# Mutating an antibody Fv against a DUF2267 protein

The starting design is an antibody Fv that sits across a mostly helical patch of a DUF2267 domain-containing protein from a Hyphomicrobiales bacterium. The structures and binding outcomes here are predictions, with no measurements behind them.

Target sequence: MQDLVISIAAKMGIDEALAEKAVSIVLSLVQSQGDDGLVGQLFEKMPGADALATAGTTAIENGDGGGGLMGKLGGMLGGGAGDIMAAVAQLKSDGLDPSQIKEVGGEVLGFAKEKGGADLVDQITSSIPGLEKFL

Starting design: VH: DVKLVESGGGLVKLGGSLKLSCAASGFLFSMNRMSWVRQTPEKRLELVAVINGGGSHTYYPDTVKGRFTISRDNAQNTLYLQMSSLKSEDTALYYCARKSQMAFGYIEYWGQGTTLTVSS VL: DVVMTQTPLSLPVSLGDQASISCRSSQSLLGPSGNNYLHWYLQKPGQSPKLLIYKASNRASGVPDRFSGSGSGTDFTLKISRVEAEDLGVYFCSQSLQTLPTFGGGTKLEIK

Structure prediction before any mutation:
Amino acid sequence: MQDLVISIAAKMGIDEALAEKAVSIVLSLVQSQGDDGLVGQLFEKMPGADALATAGTTAIENGDGGGGLMGKLGGMLGGGAGDIMAAVAQLKSDGLDPSQIKEVGGEVLGFAKEKGGADLVDQITSSIPGLEKFL
Amino acid sequence: DVKLVESGGGLVKLGGSLKLSCAASGFLFSMNRMSWVRQTPEKRLELVAVINGGGSHTYYPDTVKGRFTISRDNAQNTLYLQMSSLKSEDTALYYCARKSQMAFGYIEYWGQGTTLTVSS
Amino acid sequence: DVVMTQTPLSLPVSLGDQASISCRSSQSLLGPSGNNYLHWYLQKPGQSPKLLIYKASNRASGVPDRFSGSGSGTDFTLKISRVEAEDLGVYFCSQSLQTLPTFGGGTKLEIK
């Protein structure tokens, strides 16, 4: 996972702490919205992914964008759309613009395909309603 | 502090229905996988339902499939278990439980439980 | 379903004794990453179960170091080096490798 974080930081011209937080938030969405068994299989092939996903949930929970009013609004909307909105709000609050958010999502999914295979990742992403709209 | 508080248990006749609720607080409910676990009078533990954070994926053992429905209201931070066609073997203490966010998550936190008694 | 078998069903001890509880699974709980998806819970009298050990050998937050877990694959052991009164209750093992986790039948740790 650290290689992905370093690569994203270099490619996007952001510090590694921000890149790690962004990767963590994307992984937290995958874990919360995906099929439990399929995500388990994927994370088994990505050492450290479950720790980063937990950190991402904590970042949304404690952050100004995710844990505050926007997090509550996301919870009120319910379902996958609400969680995605909370994650996007937290990434924007951390200083990422919409194109950077899409780029982090694409890099994470591309890395996941390298480690877990395209078929597994496609099954996971197709099971998350509205994900393609934001990532 | 993670808190899980179950309610809605009671005495129900064979073939009846009942809906359990679990109020969750102290964590970002909508991002956490949740479950219901029951403990029989013989003290055996059985997981009876799992739901993902978004509510789009659910799992049930064959013993309750088609009779039990897990659901969640992320706006109200509430987990539900709708039970129907109740049998005597459904008599148990029902726990609301949060799964860990690790791969193949284990039960990390348990509520206090609410009792269902099914009578003839 | 993965069947979880605990022995003994009842374990009478004196305070200060070492205690050992066995859990056997009908299938290997060793995942591709080398993790063993076997967990231990303690249910004290009148309380709900609480996580004690996760992934065979990791103590949950606040669990004393007198508790230790070991084993791999299908055979697992929970040890208590010096039993204290607060350790009394029912111990359950559980697997999480399948979509629906299953539990052992429990081991009651009680005073002789």
């Amino acid at each position: 996972m650290q290689d992905l974080v370093i690569s994203i930081a270099a490619k996007m011209g952001i510090d590694e702490a921000l890149a790690e937080k962004a990767v963590s938030i994307v992984l937290s969405l995958v874990q919360s919205q995906g099929d439990d068994g399929l995500v388990g299989q994927l994370f088994e092939k990505m050492p450290g992914a479950d720790a980063l996903a937990t950190a991402g949930t904590t970042a949304i929970e404690n952050g100004d964008g995710g844990g505050g009013l926007m997090g509550k609004l996301g919870g009120m909307l319910g379902g996958g759309a609400g969680d995605i909105m909370a994650a996007v709000a937290q990434l924007k609050s951390d200083g990422l613009d919409p194109s950077q958010i899409k780029e982090v999502g694409g890099e994470v999914l591309g890395f996941a395909k390298e480690k877990g295979g395209a078929d597994l990742v496609d099954q996971i992403t197709s099971s998350i309603p509205g994900l393609e709209k934001f990532l | 502090d993670v808190k899980l508080v179950e309610s809605g248990g009671g005495l129900v006749k064979l073939g009846g229905s009942l809906k359990l609720s679990c109020a969750a607080s102290g964590f970002l409910f909508s991002m956490n996988r949740m479950s219901w676990v029951r403990q029989t009078p013989e003290k055996r533990l059985e997981l009876v339902a799992v739901i993902n954070g978004g509510g789009s994926h659910t799992y049930y053992p064959d013993t309750v499939k088609g009779r039990f429905t897990i659901s969640r209201d992320n706006a109200q931070n509430t987990l539900y278990l709708q039970m129907s066609s109740l049998k005597s073997e459904d008599t148990a203490l029902y726990y609301c439980a949060r799964k860990s966010q690790m791969a193949f998550g284990y039960i990390e936190y348990w509520g206090q439980g609410t009792t269902l008694t099914v009578s003839s | 379903d993965v069947v979880m078998t605990q022995t003994p069903l009842s374990l009478p001890v004196s305070l200060g004794d070492q205690a050992s509880i066995s859990c056997r699974s009908s299938q290997s709980l060793l995942g591709p990453s080398g993790n063993n998806y076997l967990h231990w819970y303690l249910q004290k009298p009148g309380q709900s179960p609480k996580l004690l050990i996760y992934k065979a050998s990791n103590r949950a937050s606040g669990v004393p170091d007198r508790f230790s877990g070991s084993g791999s694959g299908t055979d697992f052991t929970l040890k208590i080096s010096r039993v204290e009164a607060e350790d009394l209750g029912v111990y359950f093992c559980s697997q999480s490798l399948q979509t629906l986790p299953t539990f052992g039948g429990g081991t009651k740790l009680e005073i002789k």

Residues are numbered sequentially along each chain, without a standard antibody scheme.

In CDR-H1, heavy-chain M31 nestles among target S28, L29, S32, T57 and D83, while heavy-chain L28 rests on target I60 and E61. CDR-H2 hydrogen bonds along target S32 through D35, and heavy-chain R33 and K99 both form salt bridges with target D36. CDR-H3 reaches target Q31, D50 and T57, and lays heavy-chain F104 across target G40, Q41 and E44. Light-chain P32, S33 and Y37 converge on that same E44.

1. Light-chain P101I, in CDR-L3, is predicted to be beneficial and becomes the incumbent, the design on which later mutations build. Neither proline nor isoleucine holds a contact with the target. However, light-chain T99 gains a hydrogen bond to target D36, while heavy-chain R33 stops packing against that aspartate. Removing the rigid proline may let the loop position its threonine better.

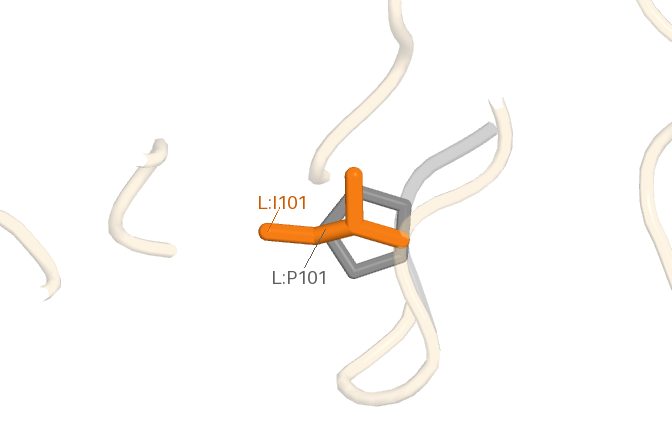
Light-chain P101I, with the old side chain gray and the new one orange; target residues, blue in close-ups, are too distant to appear here. Each close-up shows one of several predicted models, with close polar atoms joined by dashes; the text goes by what most predictions agree on, which may be fewer bonds.

2. Heavy-chain M102E, in CDR-H3, is predicted to be neutral, so the incumbent stays. Methionine only grazes target Q31 and D50, whereas glutamate lies against D50. The added contact may be offset by repulsion between the two negative charges.

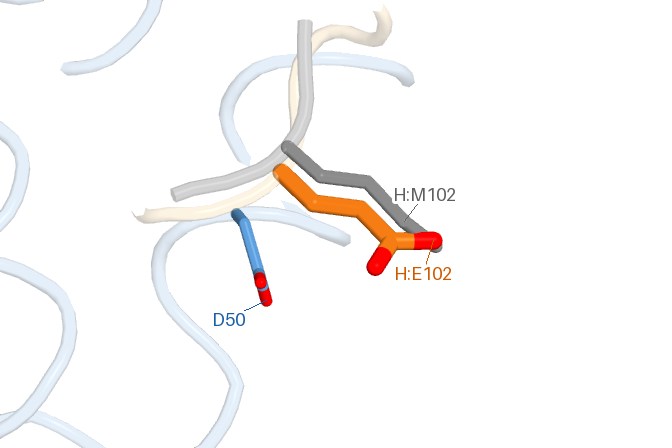
Heavy-chain M102E beside target D50.

3. Heavy-chain H57N, in CDR-H2, is predicted to diminish binding and is dropped. Histidine rests against target D35 and S127 and hydrogen bonds to the S127 backbone. The smaller asparagine merely brushes target Q33, G34 and D35, and heavy-chain G54 loses its backbone bond to target S32. The ring seems to span a gap that asparagine cannot.

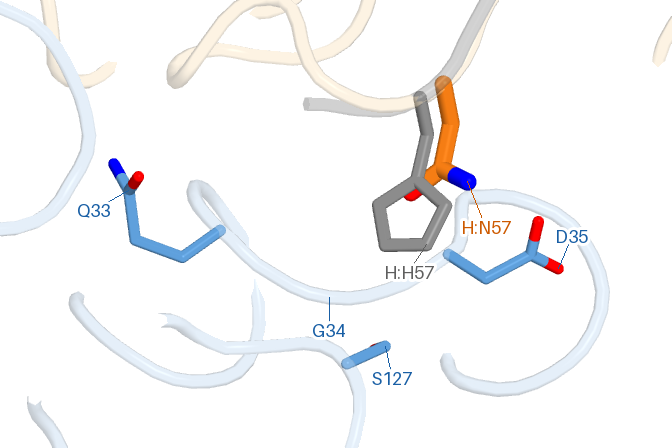
Heavy-chain H57N with target Q33, G34, D35 and S127.

4. For light-chain T99H, in CDR-L3, the predicted effect is negative, and threonine remains. It packs against target D36 and hydrogen bonds to it, while histidine makes only glancing contact. Heavy-chain Y59 also loses its hold on D36. A compact hydroxyl side chain probably fits this crowded spot better than a ring.

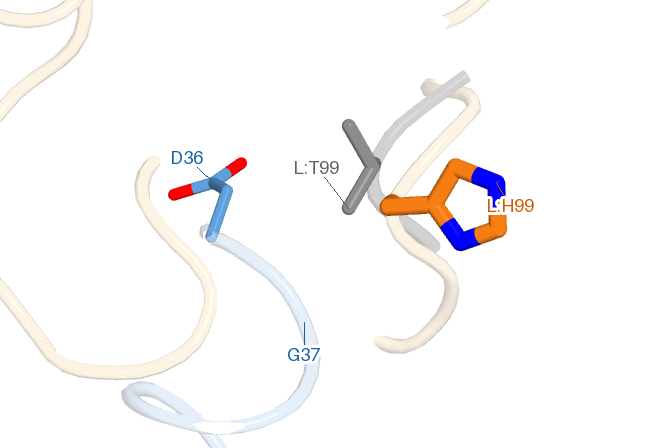
Light-chain T99H near target D36 and G37.

5. Heavy-chain K99H, in CDR-H3, is predicted to be deleterious and is discarded. Lysine's salt bridge to target D36 disappears, histidine finds no lasting contact, and light-chain T99 loses its hydrogen bond to the same aspartate. Histidine is shorter and mostly uncharged at neutral pH, which likely makes it a poor substitute.

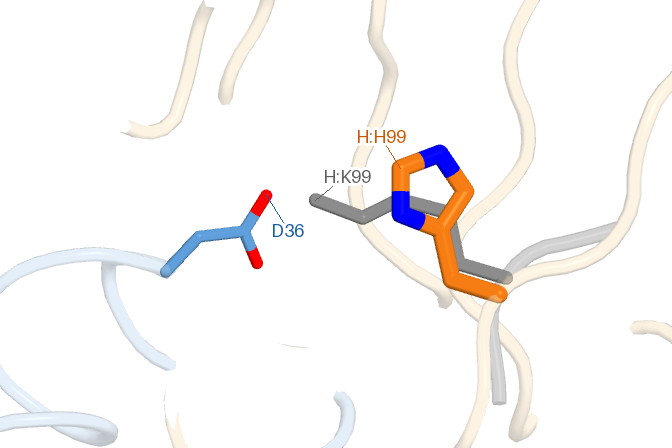
Heavy-chain K99H with target D36.

6. Heavy-chain M31S, in CDR-H1, is predicted to be damaging, leaving the incumbent in place. Methionine lies against target S28, S32, T57 and D83, but serine scarcely reaches S32 and T57. The short polar side chain presumably leaves empty the space that methionine fills between these helical residues.

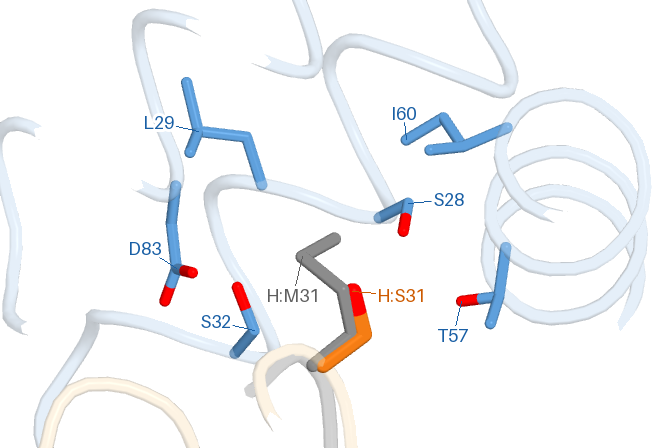
Heavy-chain M31S among target S28, L29, S32, T57, I60 and D83.

7. Heavy-chain N32R, in CDR-H1, is predicted to boost binding and joins light-chain P101I in the incumbent. Asparagine has no persistent target contact, and arginine only skims target T57. Elsewhere, heavy-chain A103 settles against target G40. The benefit may be indirect, as these small changes do not clearly explain it.

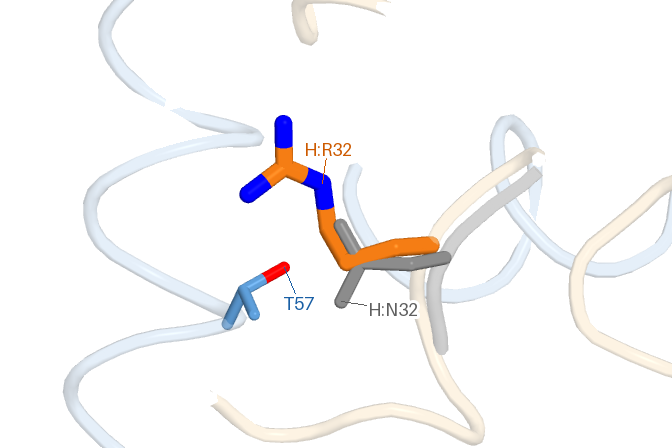
Heavy-chain N32R near target T57.

8. The predicted effect of heavy-chain G54E, in CDR-H2, is negative, so glycine stays. Glutamate touches target Q33, G79 and G80, and new hydrogen bonds appear elsewhere, but glycine's backbone bond to target S32 is lost. Glycine may allow a loop shape that matters more than the added contacts.

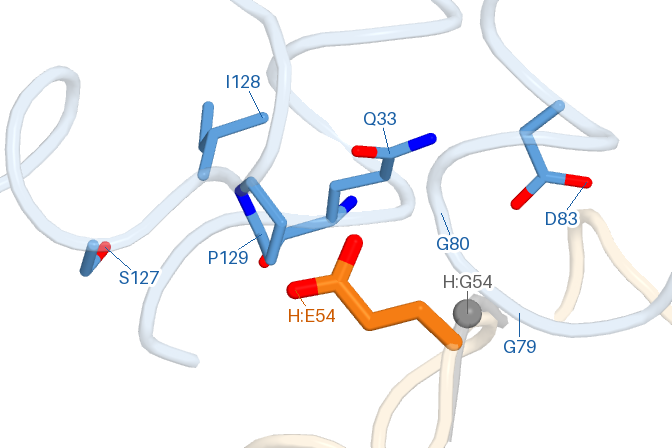
Heavy-chain G54E with target Q33, G79, G80, D83 and S127 through P129.

9. Light-chain P32S, in CDR-L1, is predicted to be neutral and is not carried forward. Proline's packing against target E44 gives way to hydrogen bonds from serine's backbone and hydroxyl, while light-chain N35 loses its own bond to E44. This looks like an even trade around one glutamate.

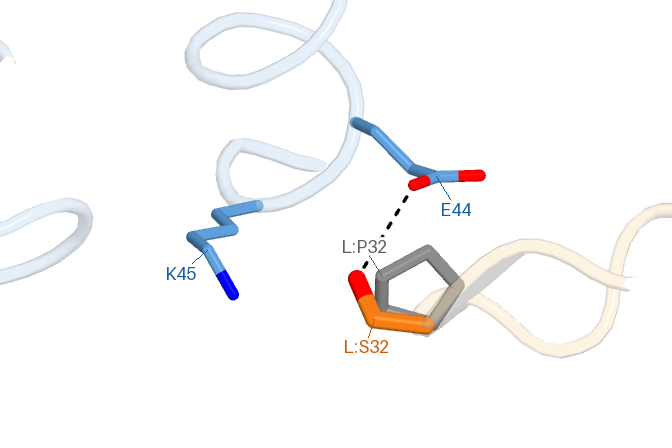
Light-chain P32S beside target E44 and K45.

10. Heavy-chain A103S, in CDR-H3, is predicted to be tolerated, without displacing the incumbent. Serine keeps the backbone hydrogen bond to target D50 and adds one through its hydroxyl, but gives up alanine's packing against target G40 and F43. The polar gain and the packing loss may cancel.

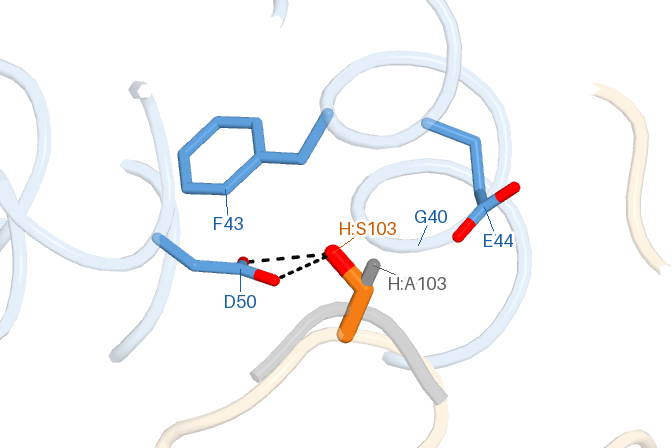
Heavy-chain A103S with target G40, F43, E44 and D50.

11. Heavy-chain K99Q, in CDR-H3, is predicted to be strongly deleterious and is rejected. Glutamine makes no stable target contact, and the salt bridge to target D36 is gone. Light-chain N35 also loses its bond to target E44. Together with the histidine variant, this suggests that the position needs a positive charge on a long side chain, and that polarity alone is insufficient.

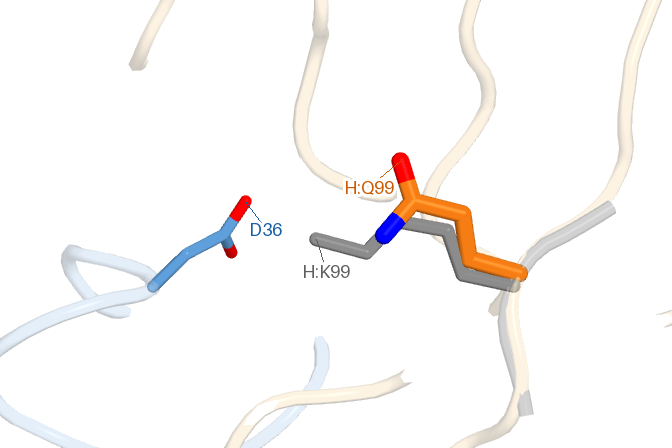
Heavy-chain K99Q with target D36.

12. Light-chain P32G, in CDR-L1, is predicted to be neutral, and the incumbent holds. Glycine replaces proline's packing with a backbone hydrogen bond to target E44. Light-chain N35 again lets go of E44, and heavy-chain A103 loses contact with target G40. As with serine, the proline ring appears dispensable.

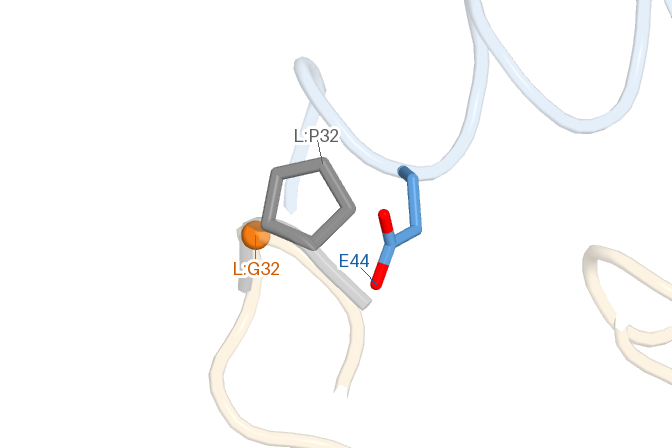
Light-chain P32G beside target E44.

13. Heavy-chain M102F, in CDR-H3, is predicted to leave binding about the same and is not kept. Phenylalanine leans on target D50, where methionine makes only faint contact with target Q31 and D50. Heavy-chain A75, in the framework, gains a backbone bond to target G75. A hydrophobic ring probably earns little against a charged aspartate.

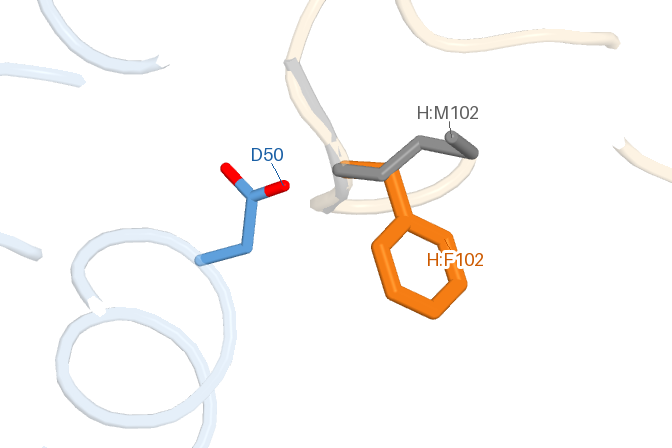
Heavy-chain M102F next to target D50.

14. Heavy-chain M31K, in CDR-H1, is predicted to diminish binding sharply, so methionine stays. Lysine retains contact with target T57 but loses S28, S32 and D83. Heavy-chain L28 also parts from target I60, and heavy-chain H57 from target S127. Considering serine and lysine together, this site seems to need both length and an uncharged, hydrophobic character.

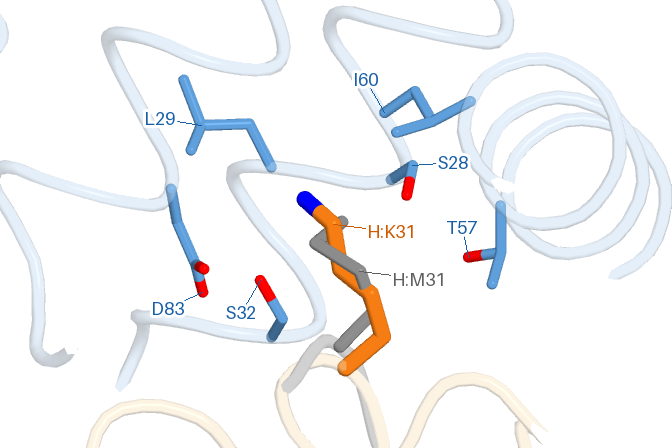
Heavy-chain M31K among target S28, L29, S32, T57, I60 and D83.

15. Heavy-chain M102E, tried again in CDR-H3, is predicted to be advantageous and enters the incumbent. Methionine's faint contacts with target Q31 and D50 give way to a negative charge near D50, and heavy-chain N52 gains a hydrogen bond to the target S32 backbone. That bond also appears in variants that do not improve, so the contacts leave the gain unexplained. Only heavy-chain N32R distinguishes this sequence from variant 2, suggesting that the mutation's value depends on its background.

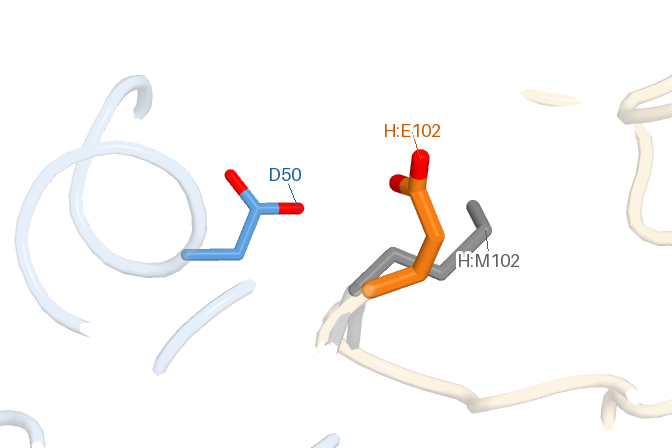
Heavy-chain M102E with target D50.

16. For light-chain S33K, in CDR-L1, the predicted effect is strongly negative, and the incumbent stands. Lysine keeps the backbone bond to target E44 and lies along target E44, K45 and P47, but serine's side-chain hydrogen bond is lost. Heavy-chain L28, M31 and A103 also shed some packing. Losing the hydroxyl and placing a positive charge near target K45 may both contribute.

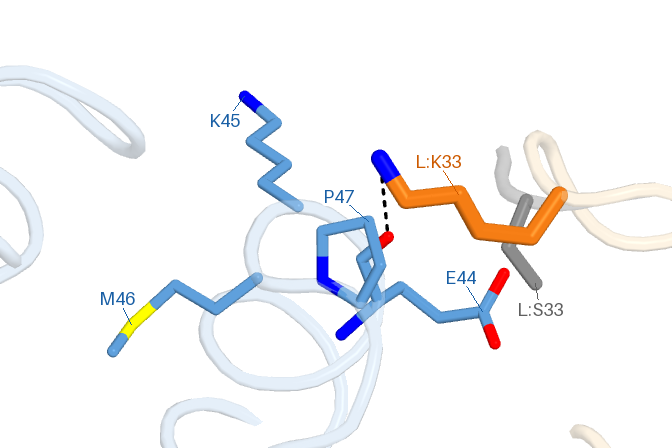
Light-chain S33K with target E44, K45, M46 and P47.

The best design is variant 15, which combines light-chain P101I with heavy-chain N32R and M102E. Together, these mutations are predicted to boost binding greatly over the start.

Final design: VH: DVKLVESGGGLVKLGGSLKLSCAASGFLFSMRRMSWVRQTPEKRLELVAVINGGGSHTYYPDTVKGRFTISRDNAQNTLYLQMSSLKSEDTALYYCARKSQEAFGYIEYWGQGTTLTVSS VL: DVVMTQTPLSLPVSLGDQASISCRSSQSLLGPSGNNYLHWYLQKPGQSPKLLIYKASNRASGVPDRFSGSGSGTDFTLKISRVEAEDLGVYFCSQSLQTLITFGGGTKLEIK

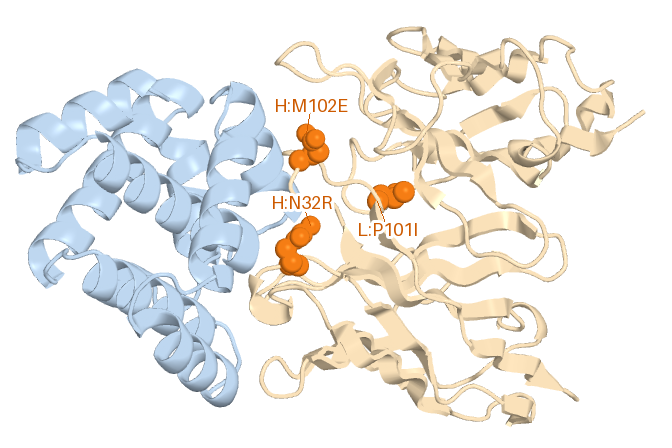
The final complex, with the target pale blue, the binder pale orange and side chains that differ from the start as orange spheres.

The predictions favor a binder that surrounds two acidic target residues with suitable partners. Target D36 takes long, positive side chains from heavy-chain R33 and K99, plus a small hydroxyl from light-chain T99. Target E44 takes hydrogen bonds from light-chain S33, N35 and Y37, with heavy-chain F104 alongside. Elsewhere, the modelled interface relies on heavy-chain M31 for hydrophobic packing, H57 for a ring that reaches target S127, and G54 for a close backbone approach to target S32.

At positions with little direct contact, the predictions favor isoleucine at light-chain 101, arginine at heavy-chain 32 and, with that arginine present, glutamate at heavy-chain 102. Light-chain 32 and heavy-chain 103 tolerate the small residues tried. Above all, the predictions argue against removing the charge at heavy-chain 99 or putting lysine at heavy-chain 31 or light-chain 33.